Q: The target is the bacterial UPF0250 protein OFPI_40290.

Target sequence: MNKVTSTKKSKDTLPPKIEFPCADYPIKVIGHNSSGFQDYVLQVMAKYDQHLDLQRVTHQDSKNGKFRSVRLFMTAQSEQQLVDLNAEFKASGKVVTVL

Starting nanobody, numbered sequentially along the chain: QVQLVESGGGLVQTGDSLRLSCAASGRAVRTLMMGWFRQAPGKERELVAAILVDYDSTYYADFAKGRFTISRDNAKNMLYLRMSSLKPEDTAVYYCAALVVYYDGGTKQYSQYWGQGTQVTVSS

Folding the sequences together gives this model.
């Protein structure tokens, strides 16, 4: 999951806010490369995003094959939805990082 | 290739219970997730409840917790949503959805299927 973060360039510069619904919100989920990792990621995404485009899902394995990143896009309906999604991934025991 | 058909909707009164059914048919595929979504007039479709099949876990939207129960009968390829303590704000078209996985030429493929929906109307 991509997070909106502020920079420390200037105190008078406010961070950009994401307007919702946010189409094409990019998400990258990195985890240990088990046989079912991508299955898990997609079934979680399918319950959060009614507009999930399975044709835009890609993956890449690390050089030693130990990790897989799954990249996709979601239509995010609210900041709370992104918080809940991130919490679910982090609590799964299968996910190392959500960007 | 896979068809989902919802049934069990109708007009009920506030406080009533209703059970929705979703029959899955077509090609045999491995199901990863089945869920219920709803769409009220003028609103976006939203999740009601889901089952993550491989993990035997369920999820409920906040408005559904304590009132709705999702369940599945694998032998009959049926998904159910028992709704109790219904309120006018539960009025919507309810859709069944499934995420499936299969192999095509040795390549793992994913597909998502949706039913046509069943109307639930809750009067005051």
């Amino acid at each position: 999951m991509n997070k909106v973060t502020s920079t420390k360039k200037s105190k008078d510069t406010l961070p950009p806010k994401i307007e919702f619904p946010c189409a094409d919100y990019p998400i990258k989920v990195i985890g240990h490369n088990s046989s079912g990792f991508q299955d898990y990621v997609l079934q979680v995404m399918a319950k959060y995003d009614q507009h999930l485009d399975l044709q835009r899902v890609t993956h890449q394995d690390s050089k030693n094959g130990k990790f897989r990143s799954v990249r996709l896009f979601m239509t995010a309906q609210s900041e709370q939805q992104l918080v809940d999604l991130n919490a679910e991934f982090k609590a799964s025991g299968k996910v190392v990082t959500v960007l | 290739q896979v068809q989902l058909v919802e049934s069990g909707g109708g007009l009920v009164q506030t406080g009533d219970s209703l059970r929705l059914s979703c029959a899955a048919s077509g090609r045999a595929v491995r199901t990863l997730m089945m869920g219920w979504f709803r769409q009220a007039p003028g609103k976006e479709r939203e999740l009601v409840a889901a089952i993550l099949v491989d993990y035997d876990s369920t999820y409920y939207a906040d408005f559904a917790k304590g009132r709705f129960t999702i369940s599945r009968d694998n032998a009959k390829n049926m998904l159910y949503l028992r709704m109790s303590s219904l309120k006018p704000e539960d009025t919507a078209v309810y859709y069944c959805a499934a995420l499936v996985v299969y192999y095509d030429g040795g390549t793992k493929q994913y597909s998502q299927y949706w039913g046509q929906g069943t109307q639930v109307t809750v009067s005051s």

A: Nothing here is measured in an assay; all structures and effects on binding are a model's predictions.

Q: Binder Leu99, in CDR3, rests against target Leu42, Gln43 and Leu54. Does Leu99→Trp tend to improve or spoil binding?

A: It is predicted to spoil it badly, and no reliable bound arrangement emerges. Tryptophan may be too bulky for this largely hydrophobic patch. The starting design remains the running best.

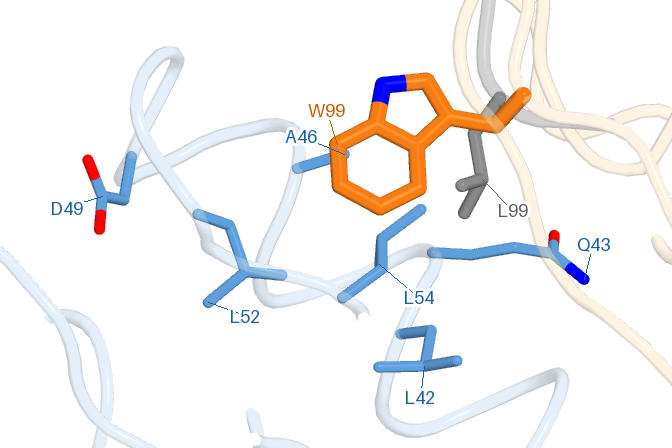
Leu99→Trp near target Leu42, Gln43 and Leu54, with the old side chain gray, the new one orange and target residues blue. Each close-up shows one of several predicted models, with close polar atoms joined by dashes; the text follows the consensus of the predictions, so the two can differ.

Q: Binder Arg30 forms a salt bridge with target Asp39, and binder Tyr55 meets target Tyr40, Gln43 and Lys94. How does a design with Arg30→Met and Tyr55→Val compare with the running best?

A: Its predicted affinity falls short. Both new residues only graze the old partners. Losing the charge pair, the ring's reach or both could be responsible.

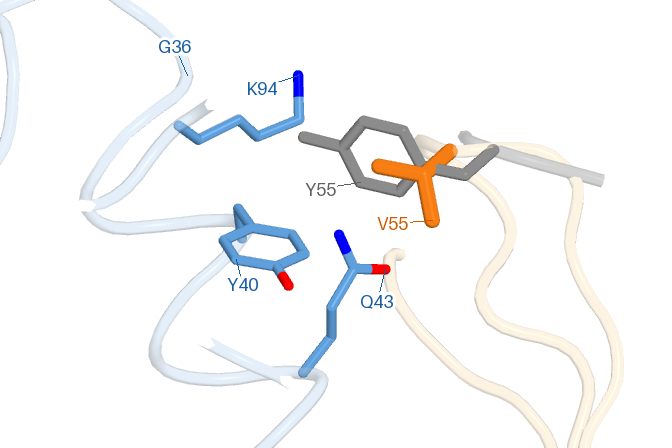
Tyr55→Val with target Tyr40, Gln43 and Lys94.

Q: In CDR2, Val53 only brushes target Gln43, and Thr58 has no lasting target contact. What's the likely effect of Val53→Ile with Thr58→Pro?

A: Likely a large gain in predicted binding, making this the running best. Binder Ile53 and Asp54 both gain backbone hydrogen bonds with target Gln43, and Asp54 adds packing and another hydrogen bond there. Asp54 also escapes the like charge of target Asp39, while binder Tyr55 leaves target Lys94. Pro58 makes no steady contact. The pair may settle the loop into a better shape, but neither change can be credited alone.

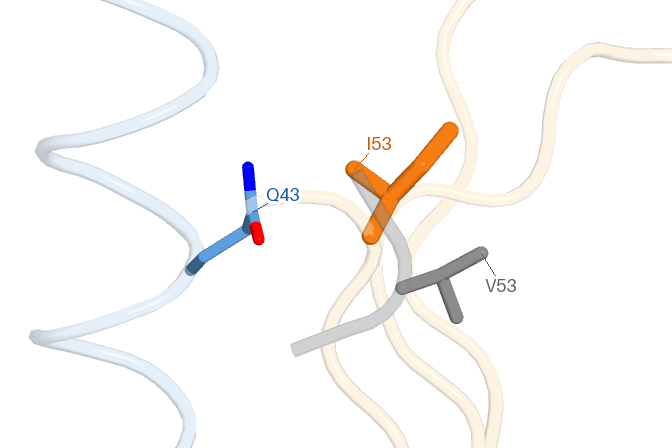
Val53→Ile beside target Gln43.

Q: Met33, in CDR1, now touches target Ala46. What's the binding outcome of Met33→Phe?

A: A predicted improvement, so Phe33 joins Ile53 and Pro58 in the running best. The ring spans target Gln43, Ala46 and Lys47. Binder Leu99 gains contact with target Ala46, while binder Leu32 loses target Gln43. A flat, rigid ring probably covers this helical surface better than flexible methionine.

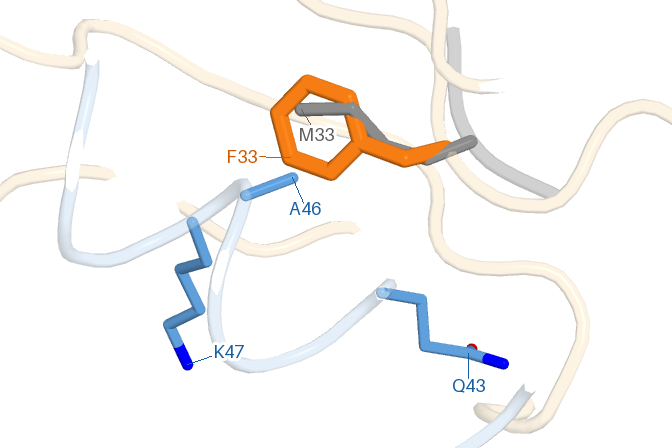
Met33→Phe with target Gln43, Ala46 and Lys47.

Q: Binder Leu32 lies against target Asp39, and binder Tyr59 against target Lys47. Do Leu32→Thr and Tyr59→Ile together improve or spoil binding?

A: They spoil predicted binding severely, leaving no dependable placement. The shorter side chains may fail to reach their partners.

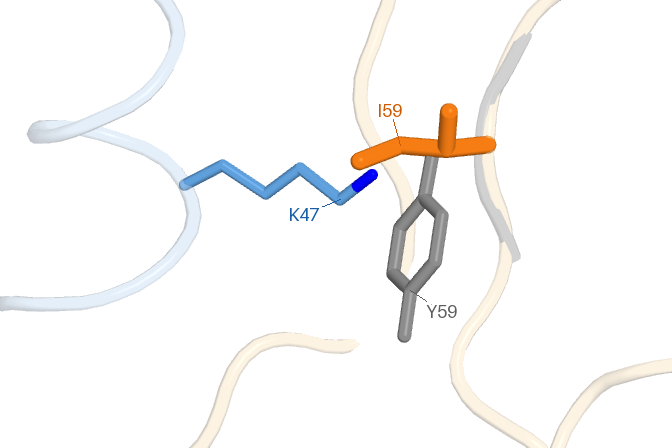
Tyr59→Ile near target Lys47, overlaid on the earlier design's pose.

Q: Binder Phe33 covers target Gln43, Ala46 and Lys47, and binder Ile53 has its backbone bond to that glutamine. How does Phe33→Trp with Ile53→Ala compare with the running best?

A: It falls far short in computed affinity. Ala53 keeps the bond, but Trp33 loses target Lys47, and binder Asp54 and Tyr55 lose packing and a hydrogen bond, respectively, with target Tyr40. Either size change might shift CDR2.

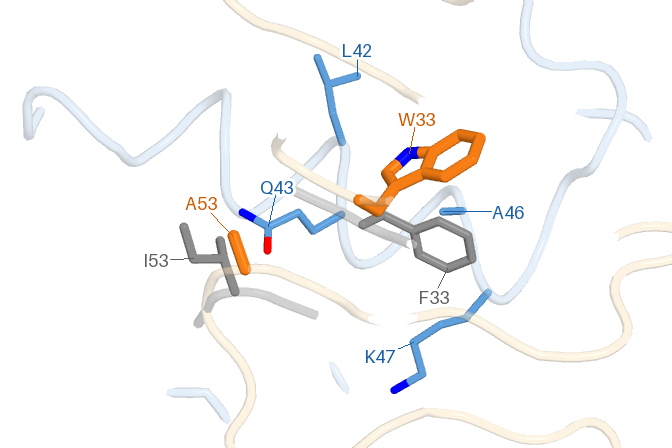
Phe33→Trp and Ile53→Ala with target Gln43, Ala46 and Lys47.

Q: Binder Tyr59 touches target Lys47, while binder Leu99 sits among target Leu42, Gln43, Ala46 and Leu54. What's the likely effect of Tyr59→His with Leu99→Ile?

A: A loss in binding is expected. His59 still reaches target Lys47, but Ile99 only skims its patch, and binder Phe33 loses that lysine. CDR2 contacts with target Tyr40 also thin out. Isoleucine branches nearer the backbone than leucine, which may fit less well here.

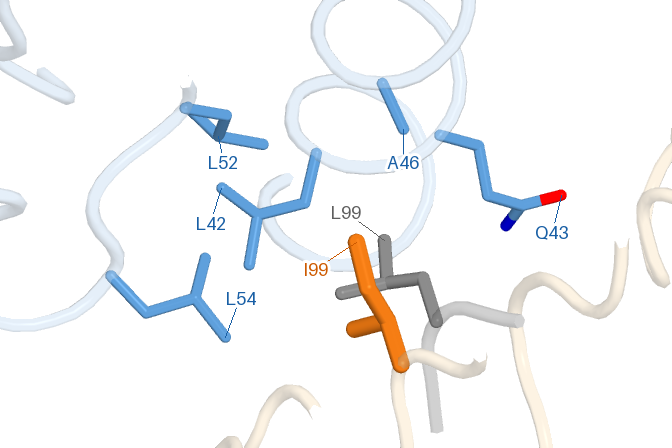
Leu99→Ile with target Leu42, Ala46 and Leu54.

Q: Binder Phe33 and Leu99 both contact target Gln43 and Ala46. What's the binding outcome of Phe33→His with Leu99→Glu?

A: A large predicted reduction, with no trustworthy complex to inspect. Burying glutamate's charge beside the target's leucines is probably costly, and the more polar histidine may contribute.

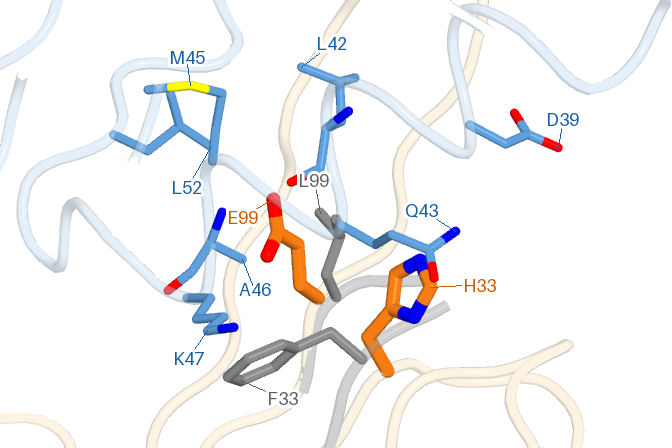
Leu99→Glu and Phe33→His near target Leu42, Gln43 and Ala46, overlaid on the earlier pose.

Q: Tyr110, in CDR3, lies across target Gln38, Asp39, Leu42 and Leu54 and hydrogen-bonds to the aspartate. Does Tyr110→Gln tend to improve or spoil binding?

A: It is expected to spoil it greatly, and the binder's position becomes uncertain. Glutamine can still form hydrogen bonds, so the missing aromatic surface is the likelier cause.

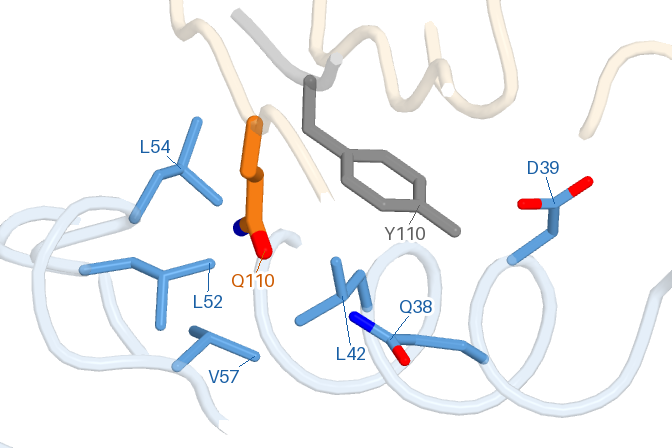
Tyr110→Gln near target Gln38, Asp39 and Leu42, overlaid on the earlier pose.

Q: Binder Leu32 meets target Asp39, and binder Leu99 the patch around target Leu42. How does Leu32→Arg with Leu99→Ser compare with the running best?

A: Its modelled affinity is far lower, and it finds no convincing fit. Arginine could in principle pair with the aspartate, but nothing shows that it does. Small, polar serine probably leaves the hydrophobic patch uncovered.

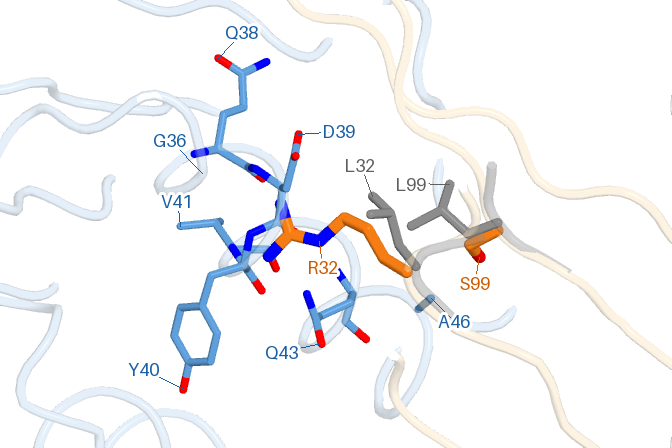
Leu99→Ser and Leu32→Arg near target Asp39, Gln43 and Ala46, overlaid on the earlier pose.

Q: Binder Phe33 and Leu99 share target Gln43 and Ala46 as partners. What's the likely effect of Phe33→Leu with Leu99→Tyr?

A: Likely a large loss in modelled binding. Leu33 hardly reaches target Ala46. Tyr99 keeps target Ala46 and Leu54 but loses Leu42 and Gln43, and framework Leu47 parts from target Lys47. This suggests that the ring and the leucine cannot simply trade places.

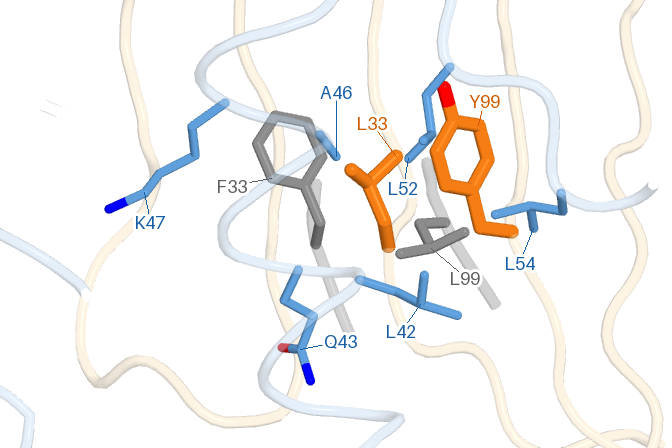
Leu99→Tyr and Phe33→Leu with target Leu42, Ala46 and Leu54.

Q: Binder Leu32 touches target Asp39, and binder Ile53 makes a backbone bond with target Gln43. What's the binding outcome of Leu32→His with Ile53→Gln?

A: A steep predicted reduction. The complex is too uncertain for contacts to explain it, though the original hydrophobic residues may help support their loops.

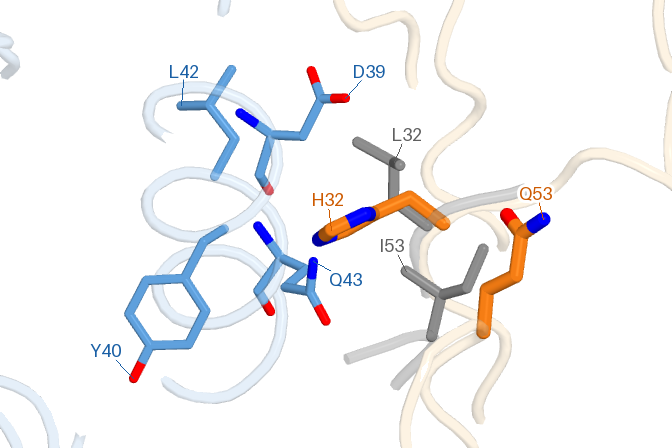
Leu32→His and Ile53→Gln near target Asp39 and Gln43, overlaid on the earlier pose.

Q: Binder Leu99 meets target Leu42 and Leu54. Binder Lys108 forms a salt bridge with target Asp39 and hydrogen-bonds to the backbone of target Ser35. Do Leu99→Tyr and Lys108→Leu improve or spoil binding?

A: They are predicted to spoil it heavily, with no clear binding arrangement. Leucine cannot make lysine's polar bonds, and tyrosine may crowd the patch.

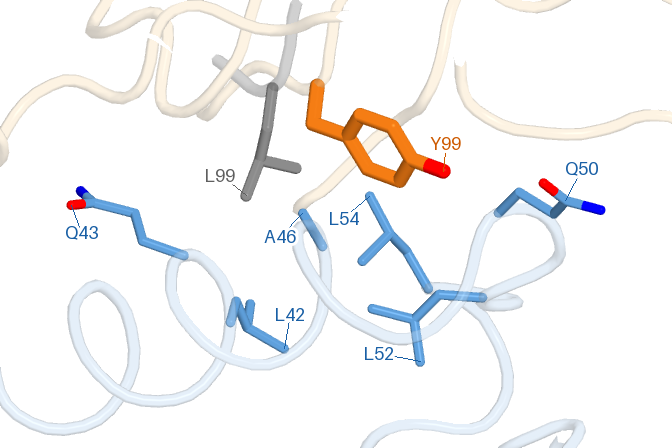
Leu99→Tyr with target Leu42, Ala46 and Leu54.

Q: In CDR1, Leu32 contacts target Asp39, and Phe33 target Gln43, Ala46 and Lys47. How does Leu32→Tyr with Phe33→Ile compare with the running best?

A: It trails far behind in predicted affinity and cannot be placed reliably. Moving the aromatic bulk one position along may mismatch the target's helix.

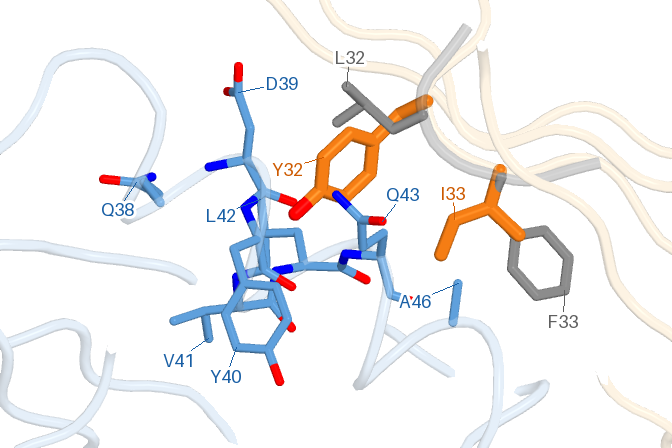
Phe33→Ile and Leu32→Tyr near target Asp39, Gln43 and Ala46, overlaid on the earlier pose.

Q: Binder Phe33 sits over target Ala46, and binder Tyr110 over target Asp39 and Leu42. What's the likely effect of Phe33→Glu with Tyr110→Trp?

A: A large loss is expected, and the modelled complex is unreliable. Glutamate replaces a packing ring with a charge, while tryptophan adds bulk and lacks tyrosine's hydroxyl. Either could be responsible.

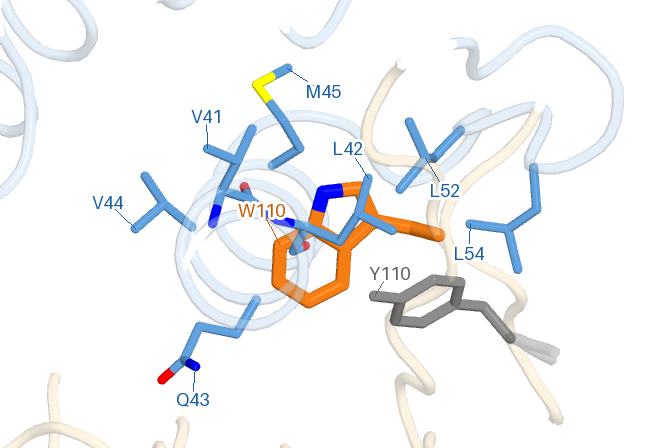
Tyr110→Trp near target Leu42 and Leu54, overlaid on the earlier pose.

Q: Binder Tyr59 rests on target Lys47, and binder Leu99 on target Leu42, Gln43, Ala46 and Leu54. What's the binding outcome of Tyr59→His with Leu99→Val?

A: A large computed reduction. His59 keeps its contact, but Val99 only brushes target Ala46 and Leu54, and CDR2 loses some contact with target Tyr40. The design with His59 and Ile99 suffers less, so valine's shorter reach probably explains the extra loss.

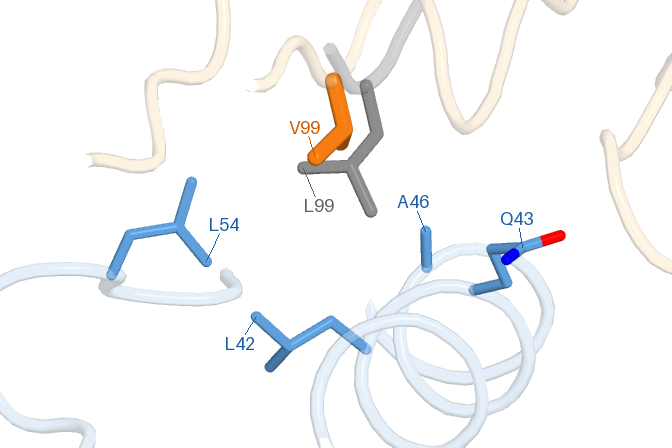
Leu99→Val with target Leu42, Gln43, Ala46 and Leu54.

Q: Binder Leu52, in CDR2, leans on target Gln43. Does Leu52→Ser tend to improve or spoil binding?

A: It tends to spoil predicted binding. Ser52 scarcely reaches the glutamine, although binder Leu32 regains it. Binder Asp54 loses target Tyr40, and binder Leu99 loses target Ala46. Leucine's bulk probably helps seat the binder on the helix.

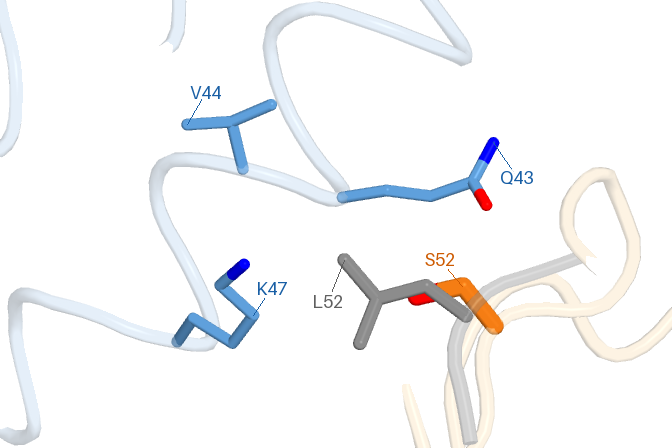
Leu52→Ser with target Gln43, Val44 and Lys47.

Q: Binder Tyr55 lies against target Tyr40 and hydrogen-bonds to it and to target Glu88. How does Tyr55→Arg compare with the running best?

A: It falls far short in predicted affinity. Arg55 makes only glancing contact with both, and binder Asp54 loses its backbone bond and packing with target Gln43. An opposite charge near the glutamate apparently cannot replace a well-seated ring.

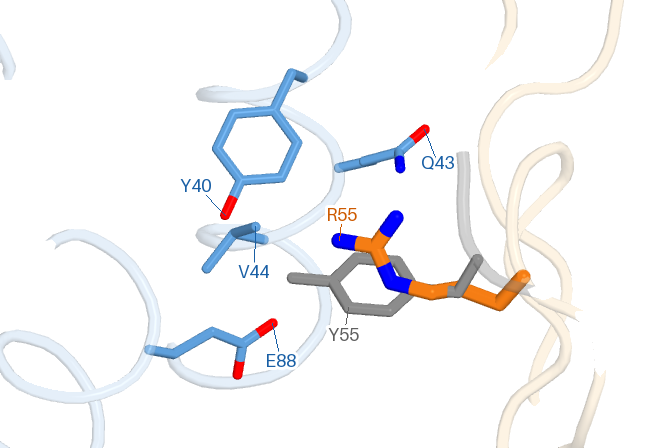
Tyr55→Arg with target Tyr40, Gln43 and Glu88.

Q: Which design is best overall?

A: The one carrying Met33→Phe, Val53→Ile and Thr58→Pro. It is predicted to bind far better than the start, with a confidently modelled interface.

Its sequence: QVQLVESGGGLVQTGDSLRLSCAASGRAVRTLFMGWFRQAPGKERELVAAILIDYDSPYYADFAKGRFTISRDNAKNMLYLRMSSLKPEDTAVYYCAALVVYYDGGTKQYSQYWGQGTQVTVSS

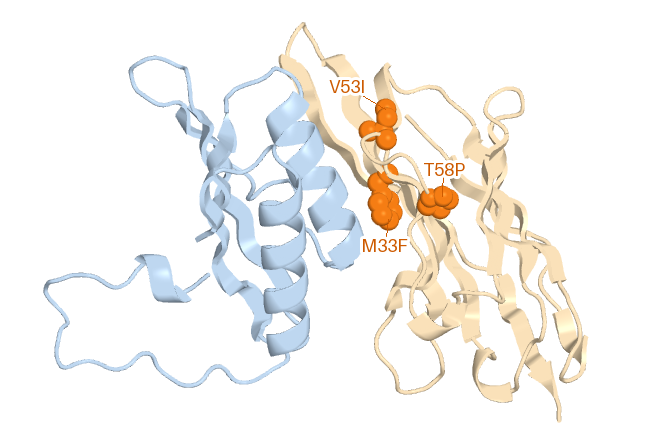
The whole final complex, with the target pale blue, the binder pale orange and the changed side chains as orange spheres.

Q: What does this target want from a binder?

A: The predictions favor close coverage of the target helix from Gln38 to Lys47, plus nearby Leu54. On the binder, that means phenylalanine at 33, leucine at 52 and 99, and tyrosine at 55 and 110, where it supplies both packing and hydrogen bonds. They also favor a CDR2 that hydrogen-bonds to target Gln43, as it does with Ile53 and Pro58 together.

Binder Arg30 and Lys108 offer positive charge to target Asp39, and binder Leu32 and Tyr59 add packing, though none of these four is changed alone.

The predictions argue against trading interface rings for flexible polar side chains, or binder Leu52 for a small polar one. They also discourage replacing binder Leu99: every design with a larger, smaller, differently branched or charged residue there fares worse, although only tryptophan appears without a second change.